# Side-chain swaps in a minibinder against a cupin domain

The site on this cupin domain-containing protein from Gammaproteobacteria posed a mixed chemical problem. Built mostly of β-strands, it offered backbone groups that need hydrogen-bond partners and hydrophobic side chains interspersed with charged ones. A binder had to cover the nonpolar surface without leaving polar groups buried and unpaired.

Target sequence: MALVLNVQNAIIPEHKHEHETATSILKGSLKLTVNNRIVYLHAGDSFIIPSWAVHHAIALEPSEVIDVYTPVREDYVARQNGVIKTYL

Starting minibinder, 91 residues: GPHIIEDKNGNKAFALPLSEMSPKERVERSKEFAEFIKERIKKYKNDPAAQAFYVEQFKLHVQKAIASGDKKFIKVALEKLEEVEKVAASQ

Structure prediction before any mutation:
Amino acid sequence: MALVLNVQNAIIPEHKHEHETATSILKGSLKLTVNNRIVYLHAGDSFIIPSWAVHHAIALEPSEVIDVYTPVREDYVARQNGVIKTYL
Amino acid sequence: GPHIIEDKNGNKAFALPLSEMSPKERVERSKEFAEFIKERIKKYKNDPAAQAFYVEQFKLHVQKAIASGDKKFIKVALEKLEEVEKVAASQ
Repeated sequence: MALVLNVQNAIIPEHKHEHETATSILKGSLKLTVNNRIVYLHAGDSFIIPSWAVHHAIALEPSEVIDVYTPVREDYVARQNGVIKTYL
Repeated sequence: GPHIIEDKNGNKAFALPLSEMSPKERVERSKEFAEFIKERIKKYKNDPAAQAFYVEQFKLHVQKAIASGDKKFIKVALEKLEEVEKVAASQ
């Protein structure tokens, strides 16, 4: 589990990964793109990105999100209660 | 609909923009989400951790339904949770 803090217009670049990912938005809003389809998400909203699905996102305002993964993200294990910050 | 998004390899993302949904849409979305979750659980029939991950996502959806106070949304979400749990138990 990771707490991700995004500044306005922070870009989560297009990528894919093996981990099933569930994201819950605590504050702010995101523009999520999967295969040229766009979804706007706000506080209280969530989404699931299955393994290997290509996606990217942009924070439309300062945002706080919780990500959970399976399998565990070992690169995040030492930061399981840590904070990930994104900047322009 | 705009909430089930397939990538070029057939992988389906599922978005829950509950904040933009009418009460009727939340009920229908609960049914669609349950089907998505059950499909993912069956895909991982020998991976209890992946099954638990997907069951937990539906439980969080039920918690949001309860917090909404919308009785019909709560009822349908709880009914679908039983279905999800039965599929997981049968793996």

All structures and effects came from comparing computed models of the complex, and none was measured.

In the starting model, the binder's second strand paired with the backbone of target Ser46 and Ile48, while two helices covered the surface around target Ile48 and Glu20. Each round applied one or two swaps to the current lead, initially the starting design. Swaps always refer to binder residues.

## 1. Glu20→Asp and Lys64→Asn

Glu20→Asp with Lys64→Asn was predicted to diminish binding sharply. Binder Glu20, in a loop, had hydrogen-bonded to target His42, and Lys64, on the binder's second helix, to the backbone of target Gly44. Shorter side chains may have fallen short of these partners, but the variant could not be placed reliably.

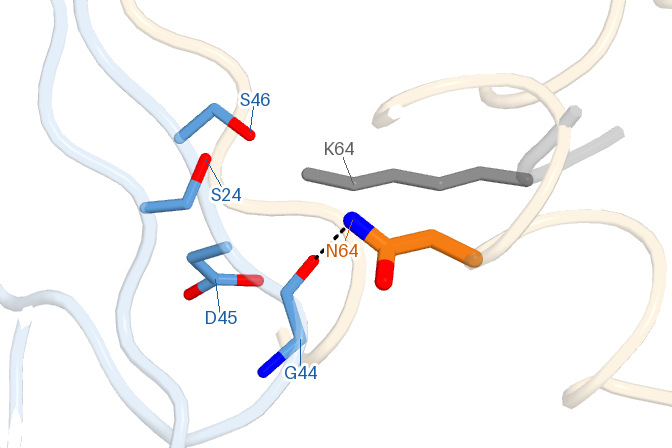
Lys64→Asn near target Gly44, Asp45 and Ser46, with the old side chain gray, the new one orange and target residues blue. Dashes in these pictures mark polar contacts in a single prediction; the discussion ignores those that don't recur across predictions.

## 2. Phe33→Trp and Gln57→Met

Predicted binding was weaker after Phe33→Trp and Gln57→Met. Both original residues had rested against target Ile48, one from each helix, with binder Gln57 also touching target Ala22. The larger indole may have crowded this shared site, although the new binding geometry was too uncertain to tell.

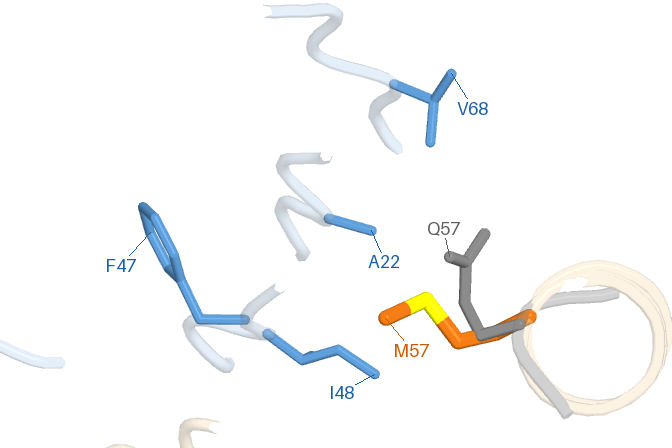
Gln57→Met, overlaid on the earlier pose, near target Ala22, Phe47, Ile48 and Val68.

## 3. Ala15→Lys and Gln57→Ser

Combining Ala15→Lys with Gln57→Ser made predicted binding much weaker. Binder Ala15, on the second strand, had faced target Val39. No dependable complex emerged, but lysine plausibly forced a charge into nonpolar surroundings, and serine may have been too short to cover target Ala22 and Ile48.

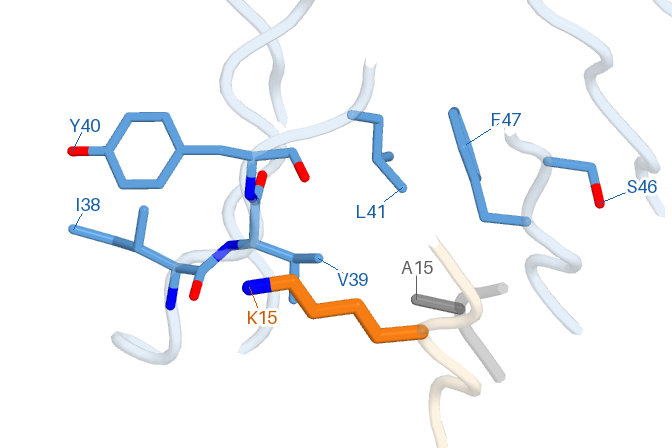
Ala15→Lys, overlaid on the earlier pose, near target Val39, Leu41 and Phe47.

## 4. Glu20→Arg

Glu20→Arg alone was predicted to boost binding, and the variant became the current lead. Like glutamate, arginine lay against target His42 and hydrogen-bonded to it, while binder Ala13 lost contact with target Val34. These contacts did not explain the gain. Removing a negative charge from a loop that bound target Asp45 may have helped.

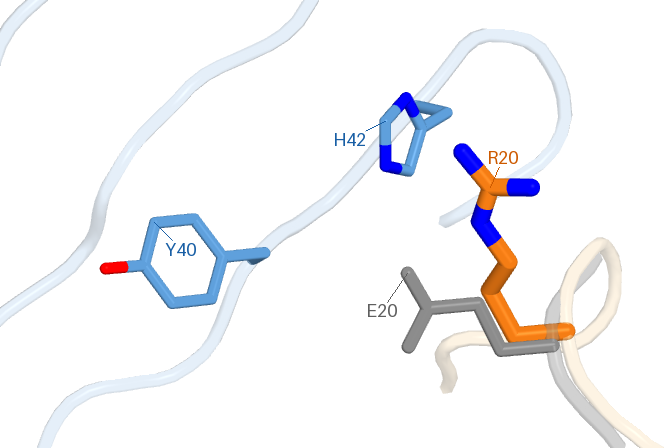
Glu20→Arg beside target Tyr40 and His42.

## 5. Leu16→Val and Arg20→Met

With Leu16→Val and Arg20→Met, predicted binding was far weaker. Binder Leu16 had paired through its backbone with target Ser46, and binder Arg20 had engaged target His42. Methionine cannot replace arginine as a hydrogen-bond donor, and valine branches closer to the backbone than leucine. Without a trustworthy model of the complex, the cause remained open.

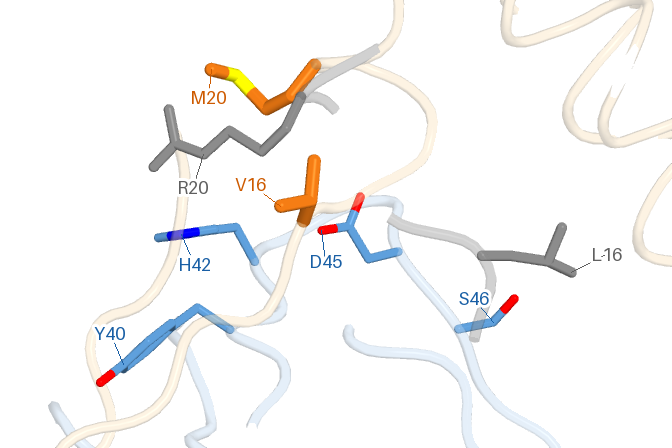
Leu16→Val and Arg20→Met, overlaid on the earlier pose, near target His42, Asp45 and Ser46.

## 6. Leu16→Arg and Phe53→Met

Leu16→Arg and Phe53→Met together were predicted to diminish binding greatly. Phe53, on the binder's second helix, had spanned target Glu20 to Ala22 and Val68 to Thr70. A flexible methionine may have covered that patch poorly, while arginine brought a charge to the pairing strand. The variant's position on the target was unresolved.

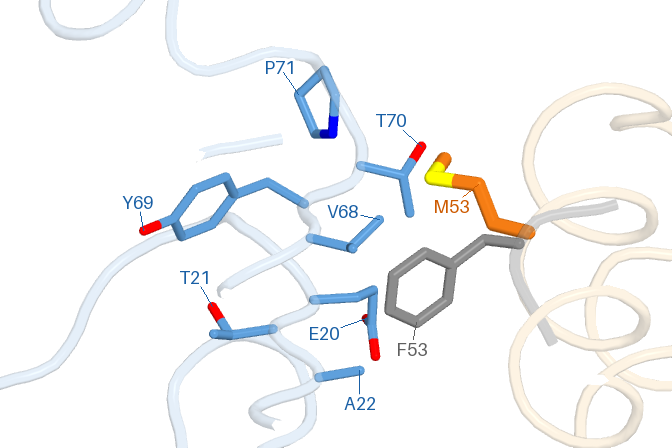
Phe53→Met, overlaid on the earlier pose, near target Glu20 to Ala22 and Val68 to Pro71.

## 7. Ala13→Phe

Ala13→Phe left predicted binding essentially unchanged and was not kept. Alanine had only grazed the surface, whereas the ring reached target Val34, Phe47, Ile49, Pro50, Ala53 and His55. Binder Ala15, however, lost contact with target Val39, suggesting that added packing at one point on the strand was offset at another.

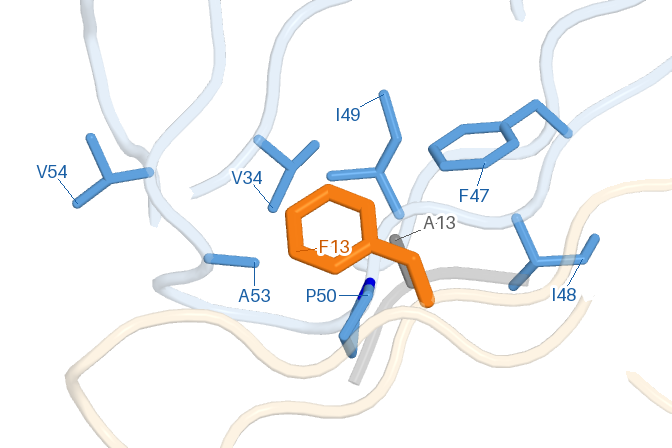
Ala13→Phe among target Val34, Phe47, Ile49, Pro50 and Ala53.

## 8. Phe36→Tyr and Gly69→Lys

Predicted binding was stronger with Phe36→Tyr and Gly69→Lys, and both entered the current lead. On the binder's first helix, tyrosine touched target Ile48 as phenylalanine had, while binder loop position 69 made no lasting target contact before or after. The contacts therefore offered no explanation, and neither swap could be credited alone.

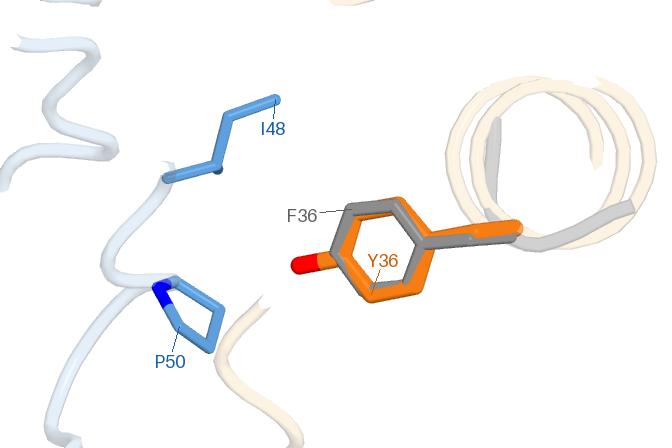
Phe36→Tyr beside target Ile48 and Pro50.

## 9. Tyr36→Phe and Asp47→Asn

The reversal Tyr36→Phe, paired with Asp47→Asn, was predicted to diminish binding. Phenylalanine stayed on target Ile48, and both it and binder Arg40 gained contact with target Pro50. Binder loop position 47 had no stable target partner in either form. The result fitted a preference for tyrosine, although an indirect effect of the loop swap remained possible.

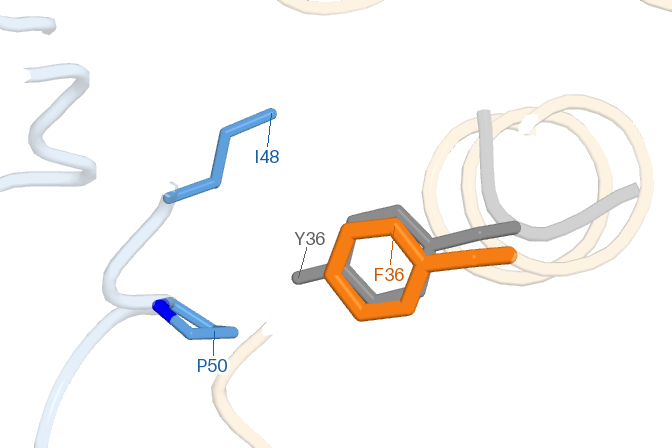
Tyr36→Phe beside target Ile48 and Pro50.

## 10. Ile37→Val and Phe53→Gln

Much weaker predicted binding followed Ile37→Val and Phe53→Gln. Binder Ile37 had only brushed target Ile48, whereas binder Phe53 had covered a broad patch. As in round 6, replacing the ring coincided with an unreliable binding geometry. This suggested a need for a flat hydrophobic group, though neither round changed that position alone.

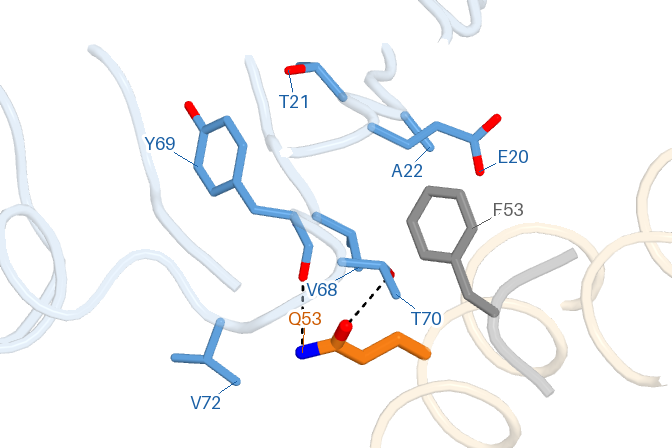
Phe53→Gln near target Glu20 to Ala22 and Val68 to Thr70.

## 11. Ile5→Met and Ala50→Lys

Ile5→Met with Ala50→Lys was predicted to boost binding, and both were carried forward. On the binder's first strand, methionine kept isoleucine's contacts with target Val34, Arg37 and Val39 and extended to target Leu32, Thr33 and Ile38. On the second helix, alanine had merely skimmed target Thr70, whereas lysine formed a salt bridge with target Glu20. Wider packing, charge pairing or both could have produced the gain.

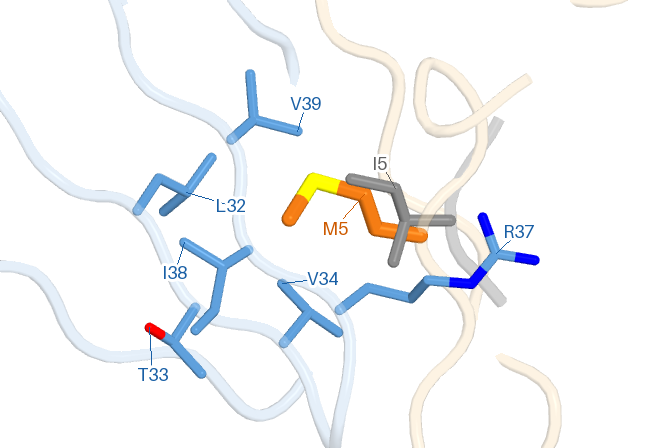
Ile5→Met against target Leu32 to Val34 and Arg37 to Val39.

## 12. Met5→Glu and Tyr36→Trp

After Met5→Glu and Tyr36→Trp, predicted binding was far weaker. Glutamate traded methionine's broad packing for a salt bridge with target Arg37, probably a poor exchange on a largely nonpolar patch. Tryptophan touched target Pro50 as well as Ile48. Despite some contacts gained elsewhere, binder Phe53 lost target Tyr69 and binder Tyr54 lost target Ile48, hinting that the helices had shifted.

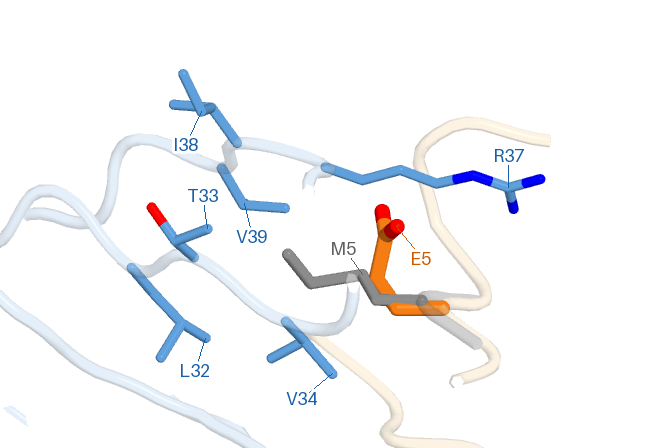
Met5→Glu near target Leu32, Val34, Arg37 and Val39.

## 13. Asn11→Ser and Ala15→Phe

Asn11→Ser plus Ala15→Phe gave weaker predicted binding. Serine touched target Pro50 but lacked asparagine's hydrogen bond to the backbone of target Trp52. Phenylalanine reached target Leu32, Val34, Val39 and Phe47, while binder Met5 withdrew from target Leu32, Thr33 and Ile38. The ring and the methionine may have competed for space.

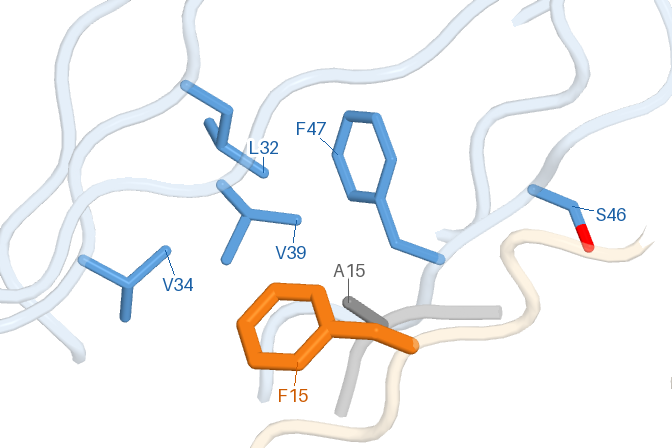
Ala15→Phe among target Leu32, Val34, Val39 and Phe47.

## 14. Arg20→Ser

Predicted binding held about steady with Arg20→Ser, and the current lead retained arginine. Serine gave up the contact with target His42, while binder Ile4 gained a backbone hydrogen bond to target Arg37 and binder Pro17 met target Val39. These gains may have compensated, or the benefit in round 4 may have come mainly from removing glutamate.

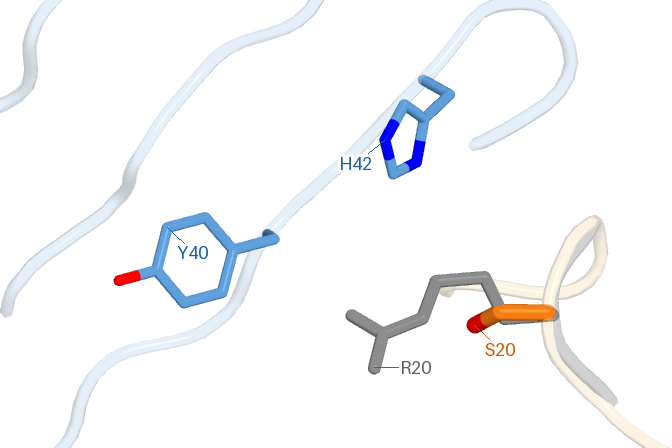
Arg20→Ser beside target Tyr40 and His42.

## 15. Met5→Ile and Ser19→Gly

Met5→Ile and Ser19→Gly were jointly predicted to diminish binding severely. Isoleucine retreated to the smaller patch of target Val34, Arg37 and Val39. Glycine preserved the backbone hydrogen bond to target Asp45 but lost the one from serine's side chain, and may also have loosened the loop. Either swap could have contributed.

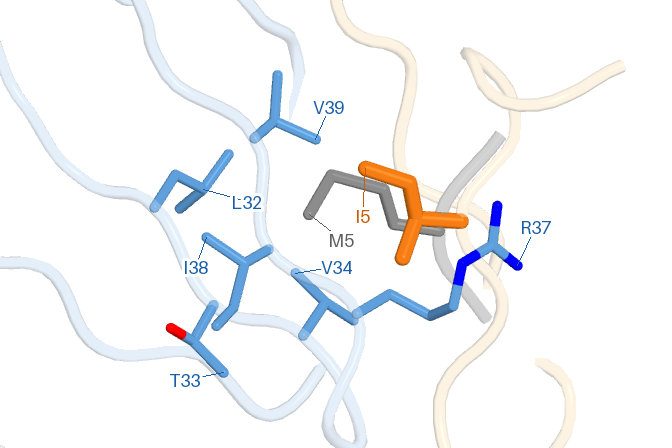
Met5→Ile near target Leu32 to Val34 and Arg37 to Val39.

## 16. Leu16→Met and Lys64→Ser

The variant carrying Leu16→Met and Lys64→Ser showed weaker predicted binding. Methionine maintained the backbone pairing with target Ser46, but serine lost lysine's hydrogen bond to the backbone of target Gly44. Together with round 1, this suggested that binder position 64 needed a long donor, although it was never varied alone.

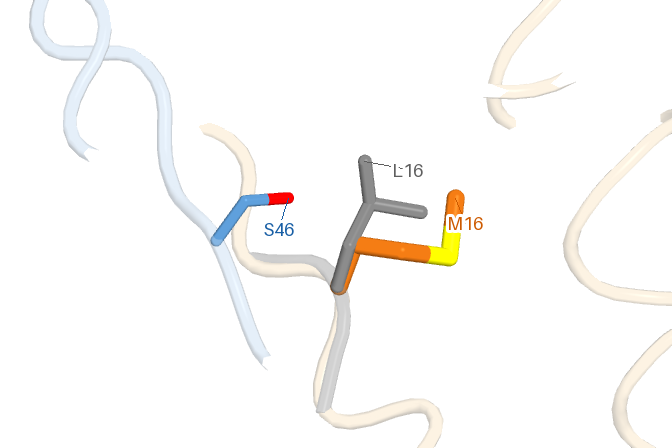
Leu16→Met beside target Ser46.

## 17. Ala13→Pro and Leu16→Phe

Predicted binding became much weaker with Ala13→Pro and Leu16→Phe. Proline touched target Val34, Phe47 and Pro50 in place of target Ile49, and phenylalanine kept the backbone bond to target Ser46. Binder Ala15 gained target Phe47, but binder Met5 lost target Leu32, Thr33 and Val34. Proline's rigid backbone and missing amide hydrogen may have distorted the binder's strands.

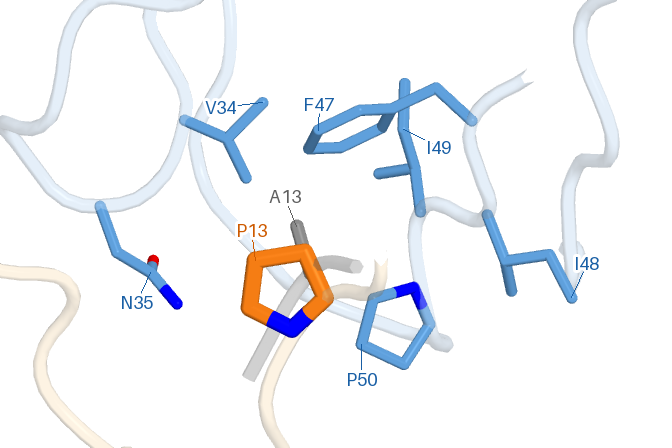
Ala13→Pro near target Val34, Phe47, Ile49 and Pro50.

## The resulting design and the target's preferences

The best design was the one from round 11, with far stronger predicted binding than the start. It carried Ile5→Met, Glu20→Arg, Phe36→Tyr, Ala50→Lys and Gly69→Lys.

Final sequence: GPHIMEDKNGNKAFALPLSRMSPKERVERSKEFAEYIKERIKKYKNDPAKQAFYVEQFKLHVQKAIASKDKKFIKVALEKLEEVEKVAASQ

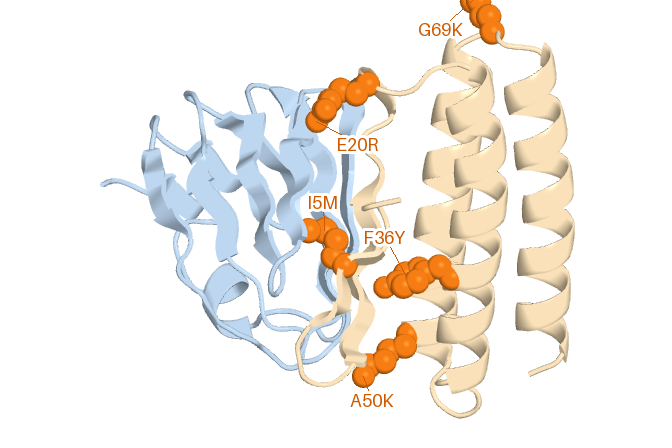
The final complex, with the target pale blue, the binder pale orange and side chains that differ from the start as orange spheres.

The predictions favored an interface built on backbone pairing, with binder Phe14 and Leu16 bonded to target Ile48 and Ser46. Around it, they favored a long, flexible hydrophobic side chain at binder position 5, an aromatic ring at 53, and binder Phe33, Tyr36 and Gln57 over target Ile48. Favored polar contacts joined binder Ser19 to target Asp45 and binder Lys64 to target Gly44, while binder Arg40, Tyr44, Lys50 and Tyr54 surrounded target Glu20 with positive charges and hydroxyls.

Because most swaps came in pairs, these preferences were largely inferred. At binder position 20, arginine was preferred to glutamate and serine served about as well as arginine, while a ring at 13 brought no net gain. The predictions favored keeping binder Leu16 and avoiding an acid at positions 5 and 20, proline at 13, bulk or charge at 15, tryptophan at 33 or 36, and shorter side chains at 19 and 64.